# Tuning a minibinder against a Streptomyces IPT/TIG domain-containing protein

The target, an IPT/TIG domain-containing protein from Streptomyces (possibly only part of the full protein): MISSVTPAAGSTGGGTLVILTGSNFIQPSAVRFGPILATSFTAVSATQITAVAPPGNGTVQITVTTQGGTSNGVAYSYAGAPALTGITPTTGPASGGTVVTLTGTNLLAATAVRFGAANATTFTVISATQITAVAPPGSGTVQVTVTGPGGTSNGVAYG

The starting minibinder, 65 residues long: SNQQESEEGLSPAERRRLRRRRLRRMKRAARNYIRQLRAEGAFEQIVEKYRRLFEEVFEEYKRNQ

Predicted complex (target, then binder):
């Protein structure tokens, strides 16, 4: 049985190393990302497996096959190019610290949020469509972008 | 794919050699993924999070003899 996968998203080109946590991983014979076998896997223990994601697209179920059968699935999303549709609020003080909400698509695998050339102070991926981020210090109007394995999004203006 | 039953019947030395190869393979996969994250411009905080997670997995593998 699989309880979780970390990370739950990665590049459509594959190569993401995931950690599957669960139970009864006894002599696993296969790890599949949807219909496709993992590029490789290693049975770490009865509760952990590492696997290299194969190329793919969309959202699939990861399963583990053991001598006792095939597990439940856990969702894994192949990242498309991120896109942003909006930012709220659209302005904040030059000292930074404003918490903004970014809306868009394909945001689950985000690894960076930038306000112009500067990194956000921090960010949290809420869902495939929503990220919260803390604006860094800075002045003037910049384009905010999200970067992940699918590339860098369009910008949304923030000043 | 890699099977746990393949360790049965191995001498202690053969089993140690097999497990060392598996550990090296896991470490190489982790280094490749970390390199990929950096090439994609990931925040170092995120890269360090995954580095630490992978180290915990390597230690668990070593303990699970």
């Amino acid at each position: 049985m699989i309880s979780s996968v970390t990370p739950a998203a990665g590049s459509t080109g594959g190569g993401t190393l995931v950690i599957l946590t669960g139970s009864n991983f006894i002599q696993p014979s296969a790890v599949r990302f949807g219909p496709i076998l993992a590029t490789s896997f290693t049975a770490v223990s009865a509760t952990q497996i590492t696997a290299v994601a194969p190329p793919g697209n969309g959202t699939v179920q990861i399963t583990v096959t053991t001598q006792g059968g095939t597990s439940n699935g856990v969702a894994y999303s192949y990242a498309g190019a991120p896109a942003l549709t909006g930012i709220t609020p659209t302005t904040g003080p030059a000292s930074g610290g404003t918490v903004v909400t970014l809306t868009g698509t394909n945001l689950l695998a985000a690894t960076a949020v930038r306000f112009g050339a500067a990194n956000a102070t921090t960010f949290t991926v809420i869902s495939a469509t929503q990220i919260t981020a803390v604006a860094p210090p800075g002045s003037g109007t910049v384009q905010v972008t999200v970067t992940g394995p699918g590339g860098t999004s369009n910008g949304v203006a923030y000043g | 794919s890699n099977q746990q039953e393949s360790e049965e019947g191995l001498s202690p030395a053969e089993r140690r050699r097999l497990r060392r190869r598996r550990l090296r393979r896991m470490k190489r996969a982790a280094r490749n993924y970390i390199r990929q994250l950096r090439a994609e411009g990931a925040f170092e905080q995120i890269v360090e999070k995954y580095r630490r997670l992978f180290e915990e997995v390597f230690e668990e593998y070593k303990r699970n003899q």

The site lies mostly on the target's strands. Two binder helices cover a patch that includes target L17, I19, T42, V44 and T50, while the turn between the helices meets target T111, R114 and F123. The binder's N-terminal tail lies near target F41.

All the structures here, and every gain, loss or neutral effect, are computational estimates rather than measurements. Each mutant is made from, and compared with, the parent sequence, meaning the best design up to that point.

## 1. Y61->V

Binder Y61, late in helix 2, rests against target V44. Y61->V is expected to weaken the complex greatly. The mutant has no reliable docked structure, so its contacts are unknown. Valine is shorter than tyrosine and a modest helix former, so lost reach or a less stable helix could be responsible.

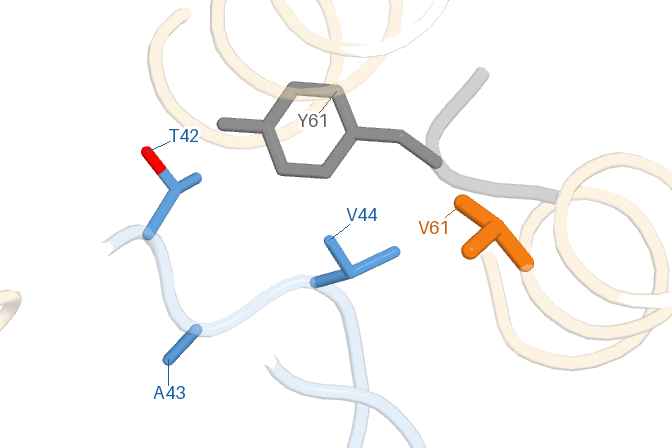
Y61->V near target T42, A43 and V44, with the old side chain in gray, the new one in orange and target residues in blue. Dashes in these pictures mark polar contacts in a single prediction; a bond that most other predictions lack is treated as absent in the text.

## 2. A29->M

Binder A29 in helix 1 sits against target L17. A29->M makes predicted binding much weaker, and the binder cannot be placed with any certainty. My reading is that alanine's methyl group lets the helix approach the strand closely, leaving little room for methionine.

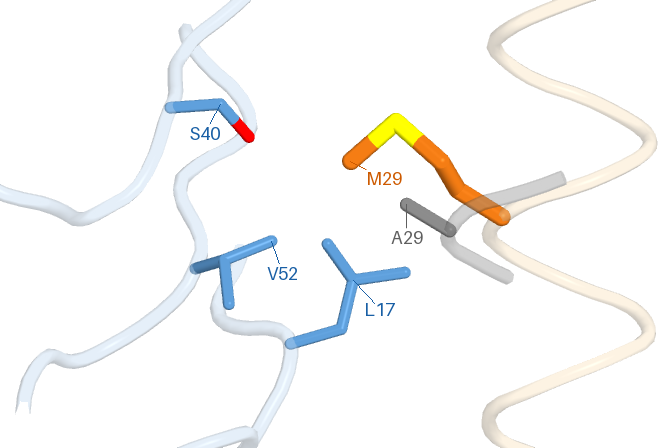
A29->M beside target L17, S40 and V52.

## 3. N2->D + E40->D

The binder changes at N2, a tail residue that grazes target F41, and at E40, which leans on target P149 from helix 1. What follows is a predicted impairment of binding. D2 makes no lasting contact, and D40 only brushes target T147. Aspartate may be too short to reach P149, though the tail's added charge could also matter.

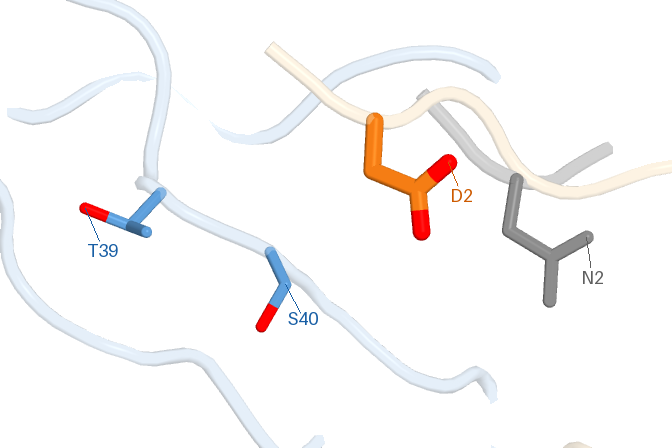
N2->D near target T39 and S40.

## 4. G41->D + A42->H

In the binder's connecting loop, the G41 backbone hydrogen-bonds to target R114, and A42 touches target T111. With both edits in place, the binder is predicted to bind far worse, and no dependable complex emerges. Aspartate near arginine looks attractive, but this turn may need glycine's backbone freedom or lack space for histidine.

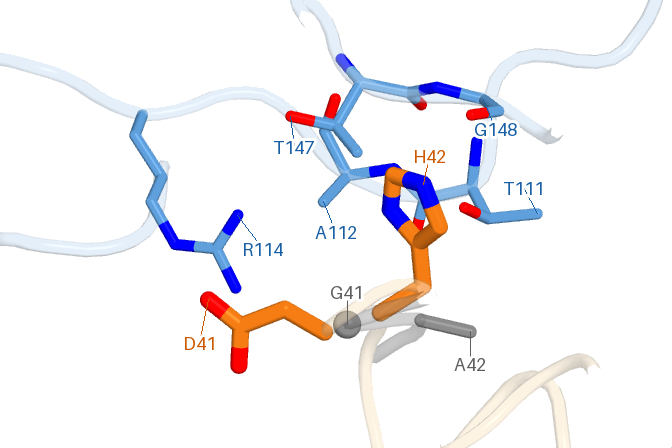
G41->D + A42->H with target T111, A112, R114, T147 and G148.

## 5. L37->W + F54->M

Binder L37 in helix 1 just reaches target T111, while F54 in helix 2 covers target L17 and I19. Introduced into the parent sequence, the pair produces a large computed loss in binding. The bound arrangement is uncertain. Tryptophan could crowd its neighbors, and methionine gives up a flat aromatic face, but the effects cannot be separated.

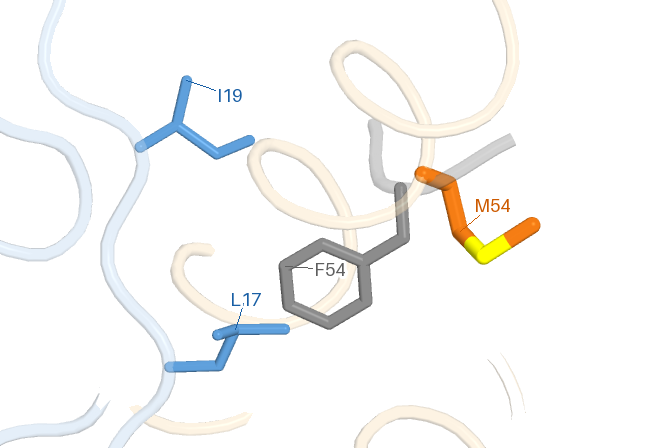
F54->M beside target L17 and I19.

## 6. N2->Y + Q3->I

In the binder's tail, N2 and Q3 make only glancing contact with target F41 and S29, respectively. The short version for N2->Y + Q3->I: better predicted binding.

Y2 lies against target S40 and F41, while I3 has no consistent partner. An aromatic ring covering a phenylalanine is a plausible source of the gain, though neither edit is tested alone. Both carry forward into the new parent sequence.

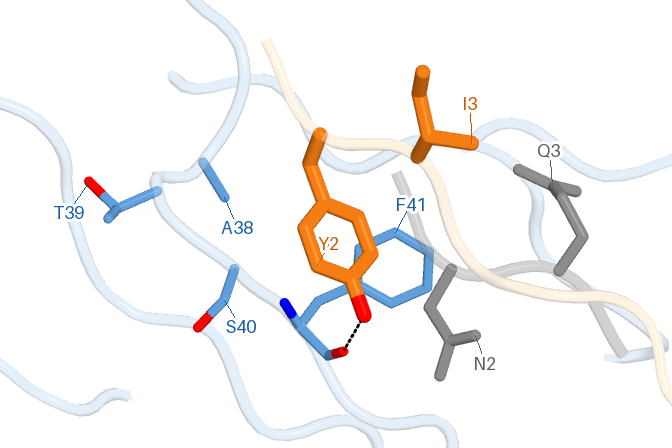
N2->Y + Q3->I alongside target A38, T39, S40 and F41.

## 7. I46->T

Binder I46, early in helix 2, contacts target T111 and F123. I46->T is expected to leave the complex about as strong as before. T46 still touches T111 and adds a hydrogen bond to its backbone, but loses F123. The polar gain may offset the hydrophobic loss. The parent sequence keeps I46.

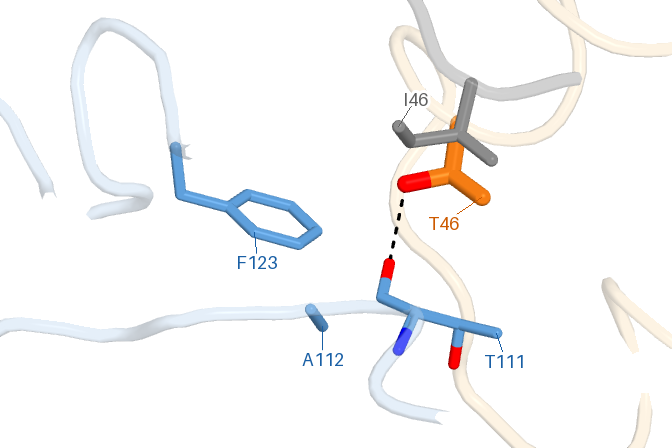
I46->T with target T111, A112 and F123.

## 8. Y50->F

Binder Y50 in helix 2 lies against target P7. Y50->F makes modelled binding much weaker, with no trustworthy placement on the target. Only a hydroxyl is removed, and phenylalanine should also be able to pack against proline, so the known contact does not explain this result.

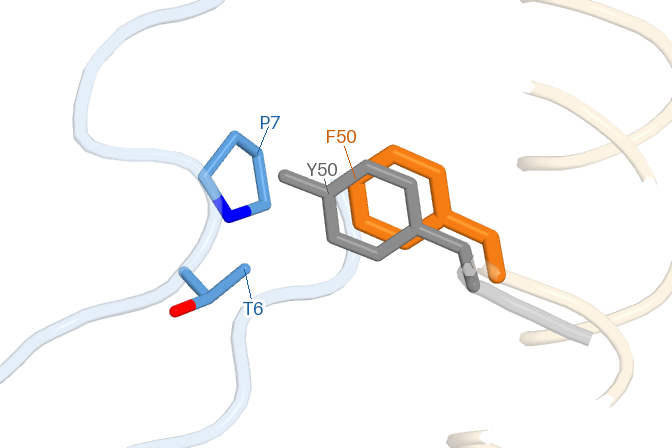
Y50->F next to target T6 and P7.

## 9. F54->G

This edit removes the binder side chain that spans target L17 and I19. The predicted consequence is severely impaired binding, and the docking is unresolved. Glycine probably costs twice, leaving two hydrophobic target residues uncovered and making helix 2 more flexible.

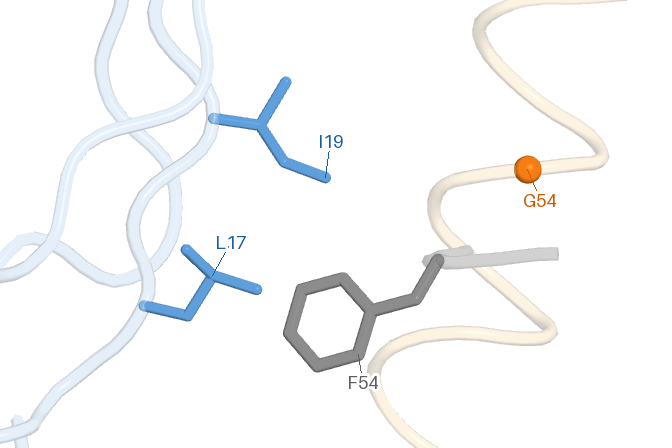
F54->G opposite target L17 and I19.

## 10. Y33->P + E60->P

Binder Y33 in helix 1 contacts target T16 and L17, and E60 in helix 2 contacts target V44. With both prolines in place, the binder is expected to bind far worse. No clear binding mode appears. Proline lacks the amide hydrogen needed for helical hydrogen bonding, so this may say more about the fold than about either contact.

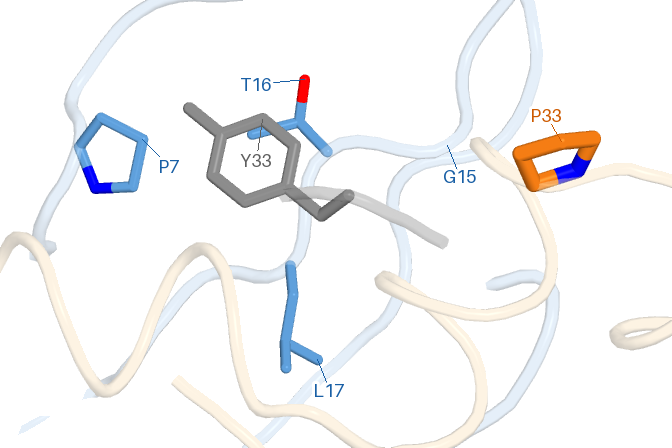
Y33->P near target P7, G15, T16 and L17.

## 11. M26->W + F54->L

Binder M26 in helix 1 nestles among target T42, V44 and T50, and F54 meets target L17 and I19. Together, the edits produce a large predicted loss, leaving the binder's position in doubt. Both replacements are hydrophobic, which suggests a problem of shape: rigid tryptophan may not fit where methionine does, or leucine may cover too little.

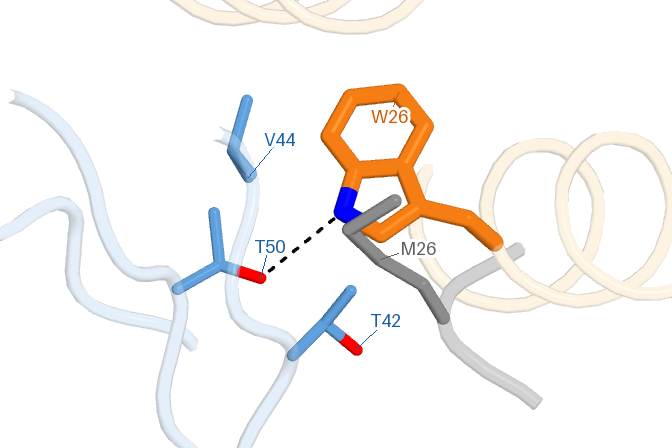
M26->W with target T42, V44 and T50.

## 12. Y2->N + Q4->E

Binder Y2 touches target S40 and F41, and its tail neighbor Q4 also touches F41. In short, the prediction for this pair is no real change.

N2 hydrogen-bonds to the backbone of target V31 and A38 and contacts target L37, A38 and F41. E4 stays on F41, and binder R25 gains a hydrogen bond to target T42. The tail seems able to trade aromatic packing for polar contacts. Neither edit is kept.

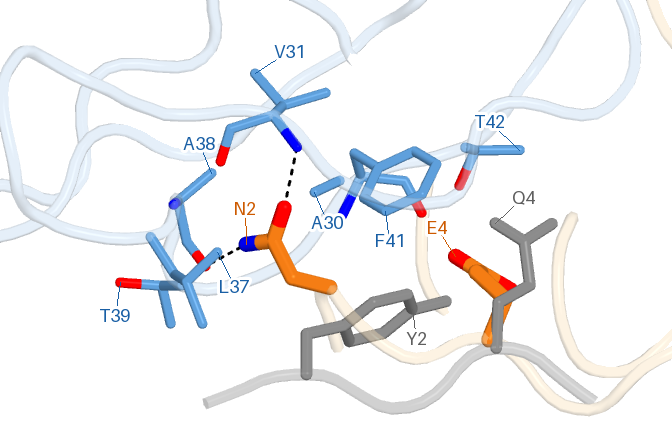
Y2->N + Q4->E near target V31, L37, A38, F41 and T42.

## 13. Y50->P

This edit replaces the binder ring that rests on target P7. Y50->P is expected to weaken the complex sharply, and there is no convincing bound structure to inspect. Proline may distort helix 2, but since phenylalanine also fares badly here, losing tyrosine itself may be enough.

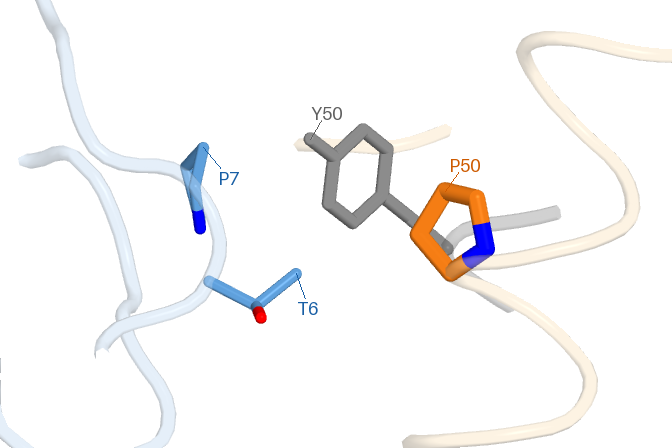
Y50->P next to target T6 and P7.

## 14. A29->I

Binder A29 points its methyl group at target L17. A29->I makes computed binding much weaker, and the mutant finds no well-defined seat. Branched isoleucine and flexible methionine give the same result, which points toward a size limit at this position.

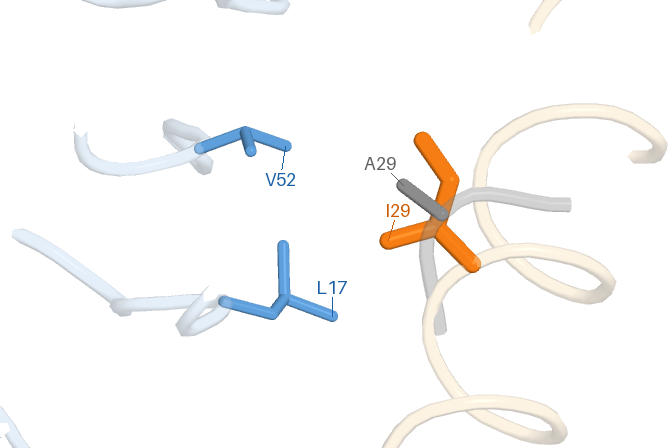
A29->I beside target L17 and V52.

## 15. F43->S

The binder changes at F43 in the connecting loop. Its backbone hydrogen-bonds to that of target T111, and its ring contacts target A112, V113, N119 and F123. What follows is a predicted enhancement of binding.

S43 keeps the backbone pairing and the A112 contact and adds a hydrogen bond to the T111 backbone. Elsewhere, binder Q36 gains a hydrogen bond to the backbone of target G14, while binder Y2 leaves target S40. A small hydroxyl side chain may suit this exposed strand backbone better than a bulky ring, despite the lost packing. S43 joins the parent sequence.

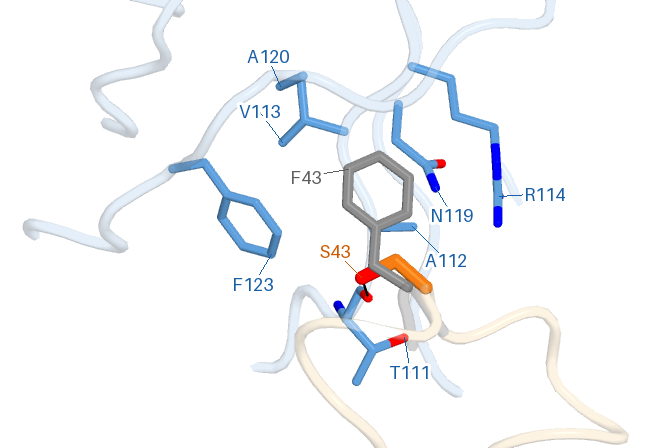
F43->S with target T111, A112, V113, N119 and F123.

## 16. E40->Q + G41->V

Binder E40 rests on target P149, and the G41 backbone hydrogen-bonds to target R114. With both edits in place, the binder is predicted to bind worse.

Both interactions survive, and binder Y2 even regains target S40, so the contacts do not account for the drop. Valine may strain the turn, or removing a negative charge near R114 may be unfavorable.

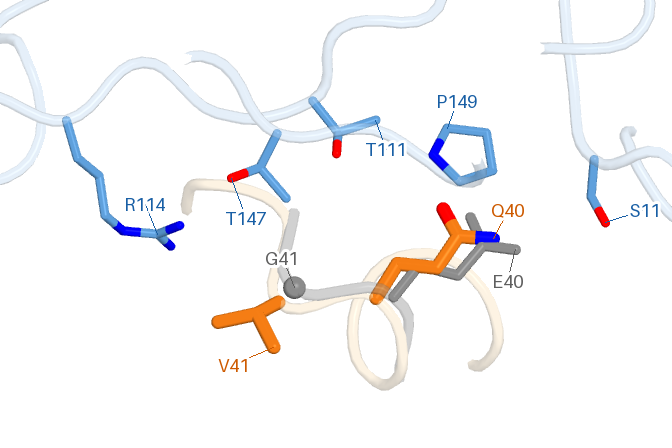
E40->Q + G41->V near target S11, T111, R114, T147 and P149.

## 17. A29->L + E40->I

In helix 1, binder A29 contacts target L17, and E40 contacts target P149. Introduced into the parent sequence, these edits produce a large loss in modelled binding.

L29 meets target V52 instead of L17, while I40 stays on P149. Binder M26 loses target V44 and T50, and binder Q36 loses its bond to target G14. New hydrogen bonds, from binder R25 to target T42 and binder E60 to target S45, do not compensate. Leucine plausibly displaces the helix, consistent with the other enlargements of A29, although E40->I may contribute.

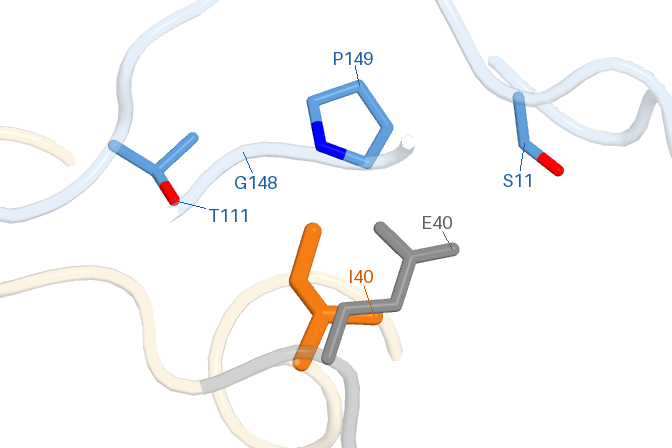
E40->I near target S11, T111, G148 and P149.

## 18. F54->E

Binder F54 sits over the hydrophobic pair of target L17 and I19. The short version for F54->E: worse predicted binding.

E54 retains L17 but not I19. Binder V57 picks up target T50, while binder M26 loses target V44 and T50, and binder A29 loses L17. A carboxylate is probably a poor cover for this nonpolar patch, and the disturbance appears to spread to helix 1.

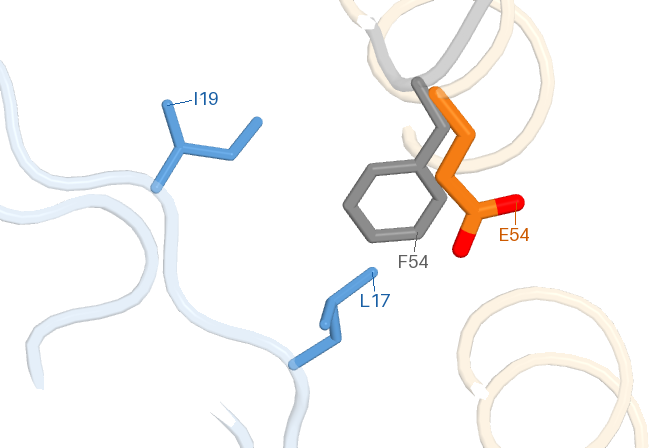
F54->E opposite target L17 and I19.

## 19. V57->T

Binder V57 in helix 2 bridges target I19 and V44. V57->T is expected to leave binding essentially unchanged. T57 keeps V44 but loses I19, and binder M26 also slips off target V44. Threonine has nearly valine's shape, which may be sufficient here. The edit is not carried forward.

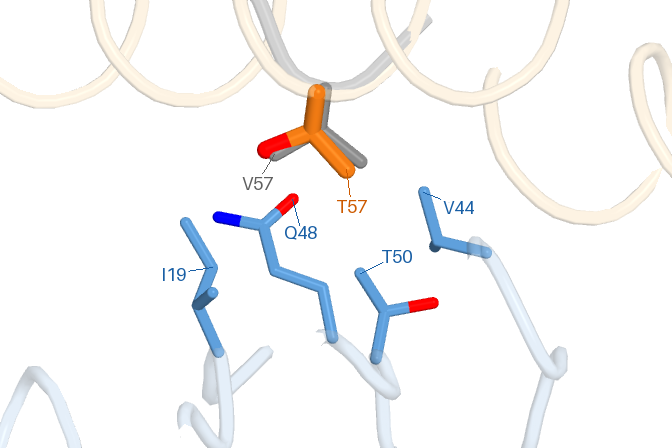
V57->T with target I19, V44, Q48 and T50.

## The best design and what this target wants

The best design carries N2->Y + Q3->I + F43->S: SYIQESEEGLSPAERRRLRRRRLRRMKRAARNYIRQLRAEGASEQIVEKYRRLFEEVFEEYKRNQ

It is predicted to bind far better than the starting minibinder, and its interface is modelled with confidence.

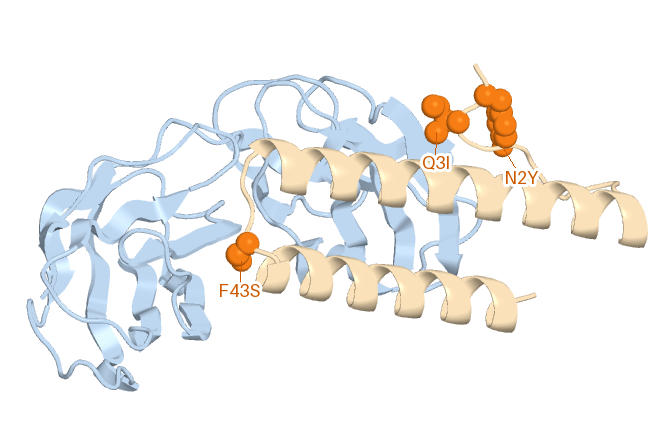
The whole final complex, with the target in pale blue, the binder in pale orange and side chains that differ from the start as orange spheres.

The predictions favor a closely fitted hydrophobic face over target L17, I19 and V44. On the binder, that means small alanine at 29, phenylalanine at 54 and tyrosine at 61, along with tyrosine specifically at 50 against target P7. Binder M26 and Y33 belong to this face too, though they are changed only alongside other edits, so their individual requirements are less certain.

At target T111, the predictions favor backbone hydrogen bonding, with small, polar serine at binder position 43. The preceding E40, G41 and A42 are best left alone on the evidence of paired edits. Binder positions 46 and 57 accept threonine without benefit. The tail near target F41 gains from Y2 with I3, although a more polar version with N2, I3 and E4 does about as well.

The predictions argue against bulk at binder position 29, glycine or a negative charge at 54, valine at 61, loss of the hydroxyl at 50, and proline within the helices. Fit appears to matter more at this site than added hydrophobic surface.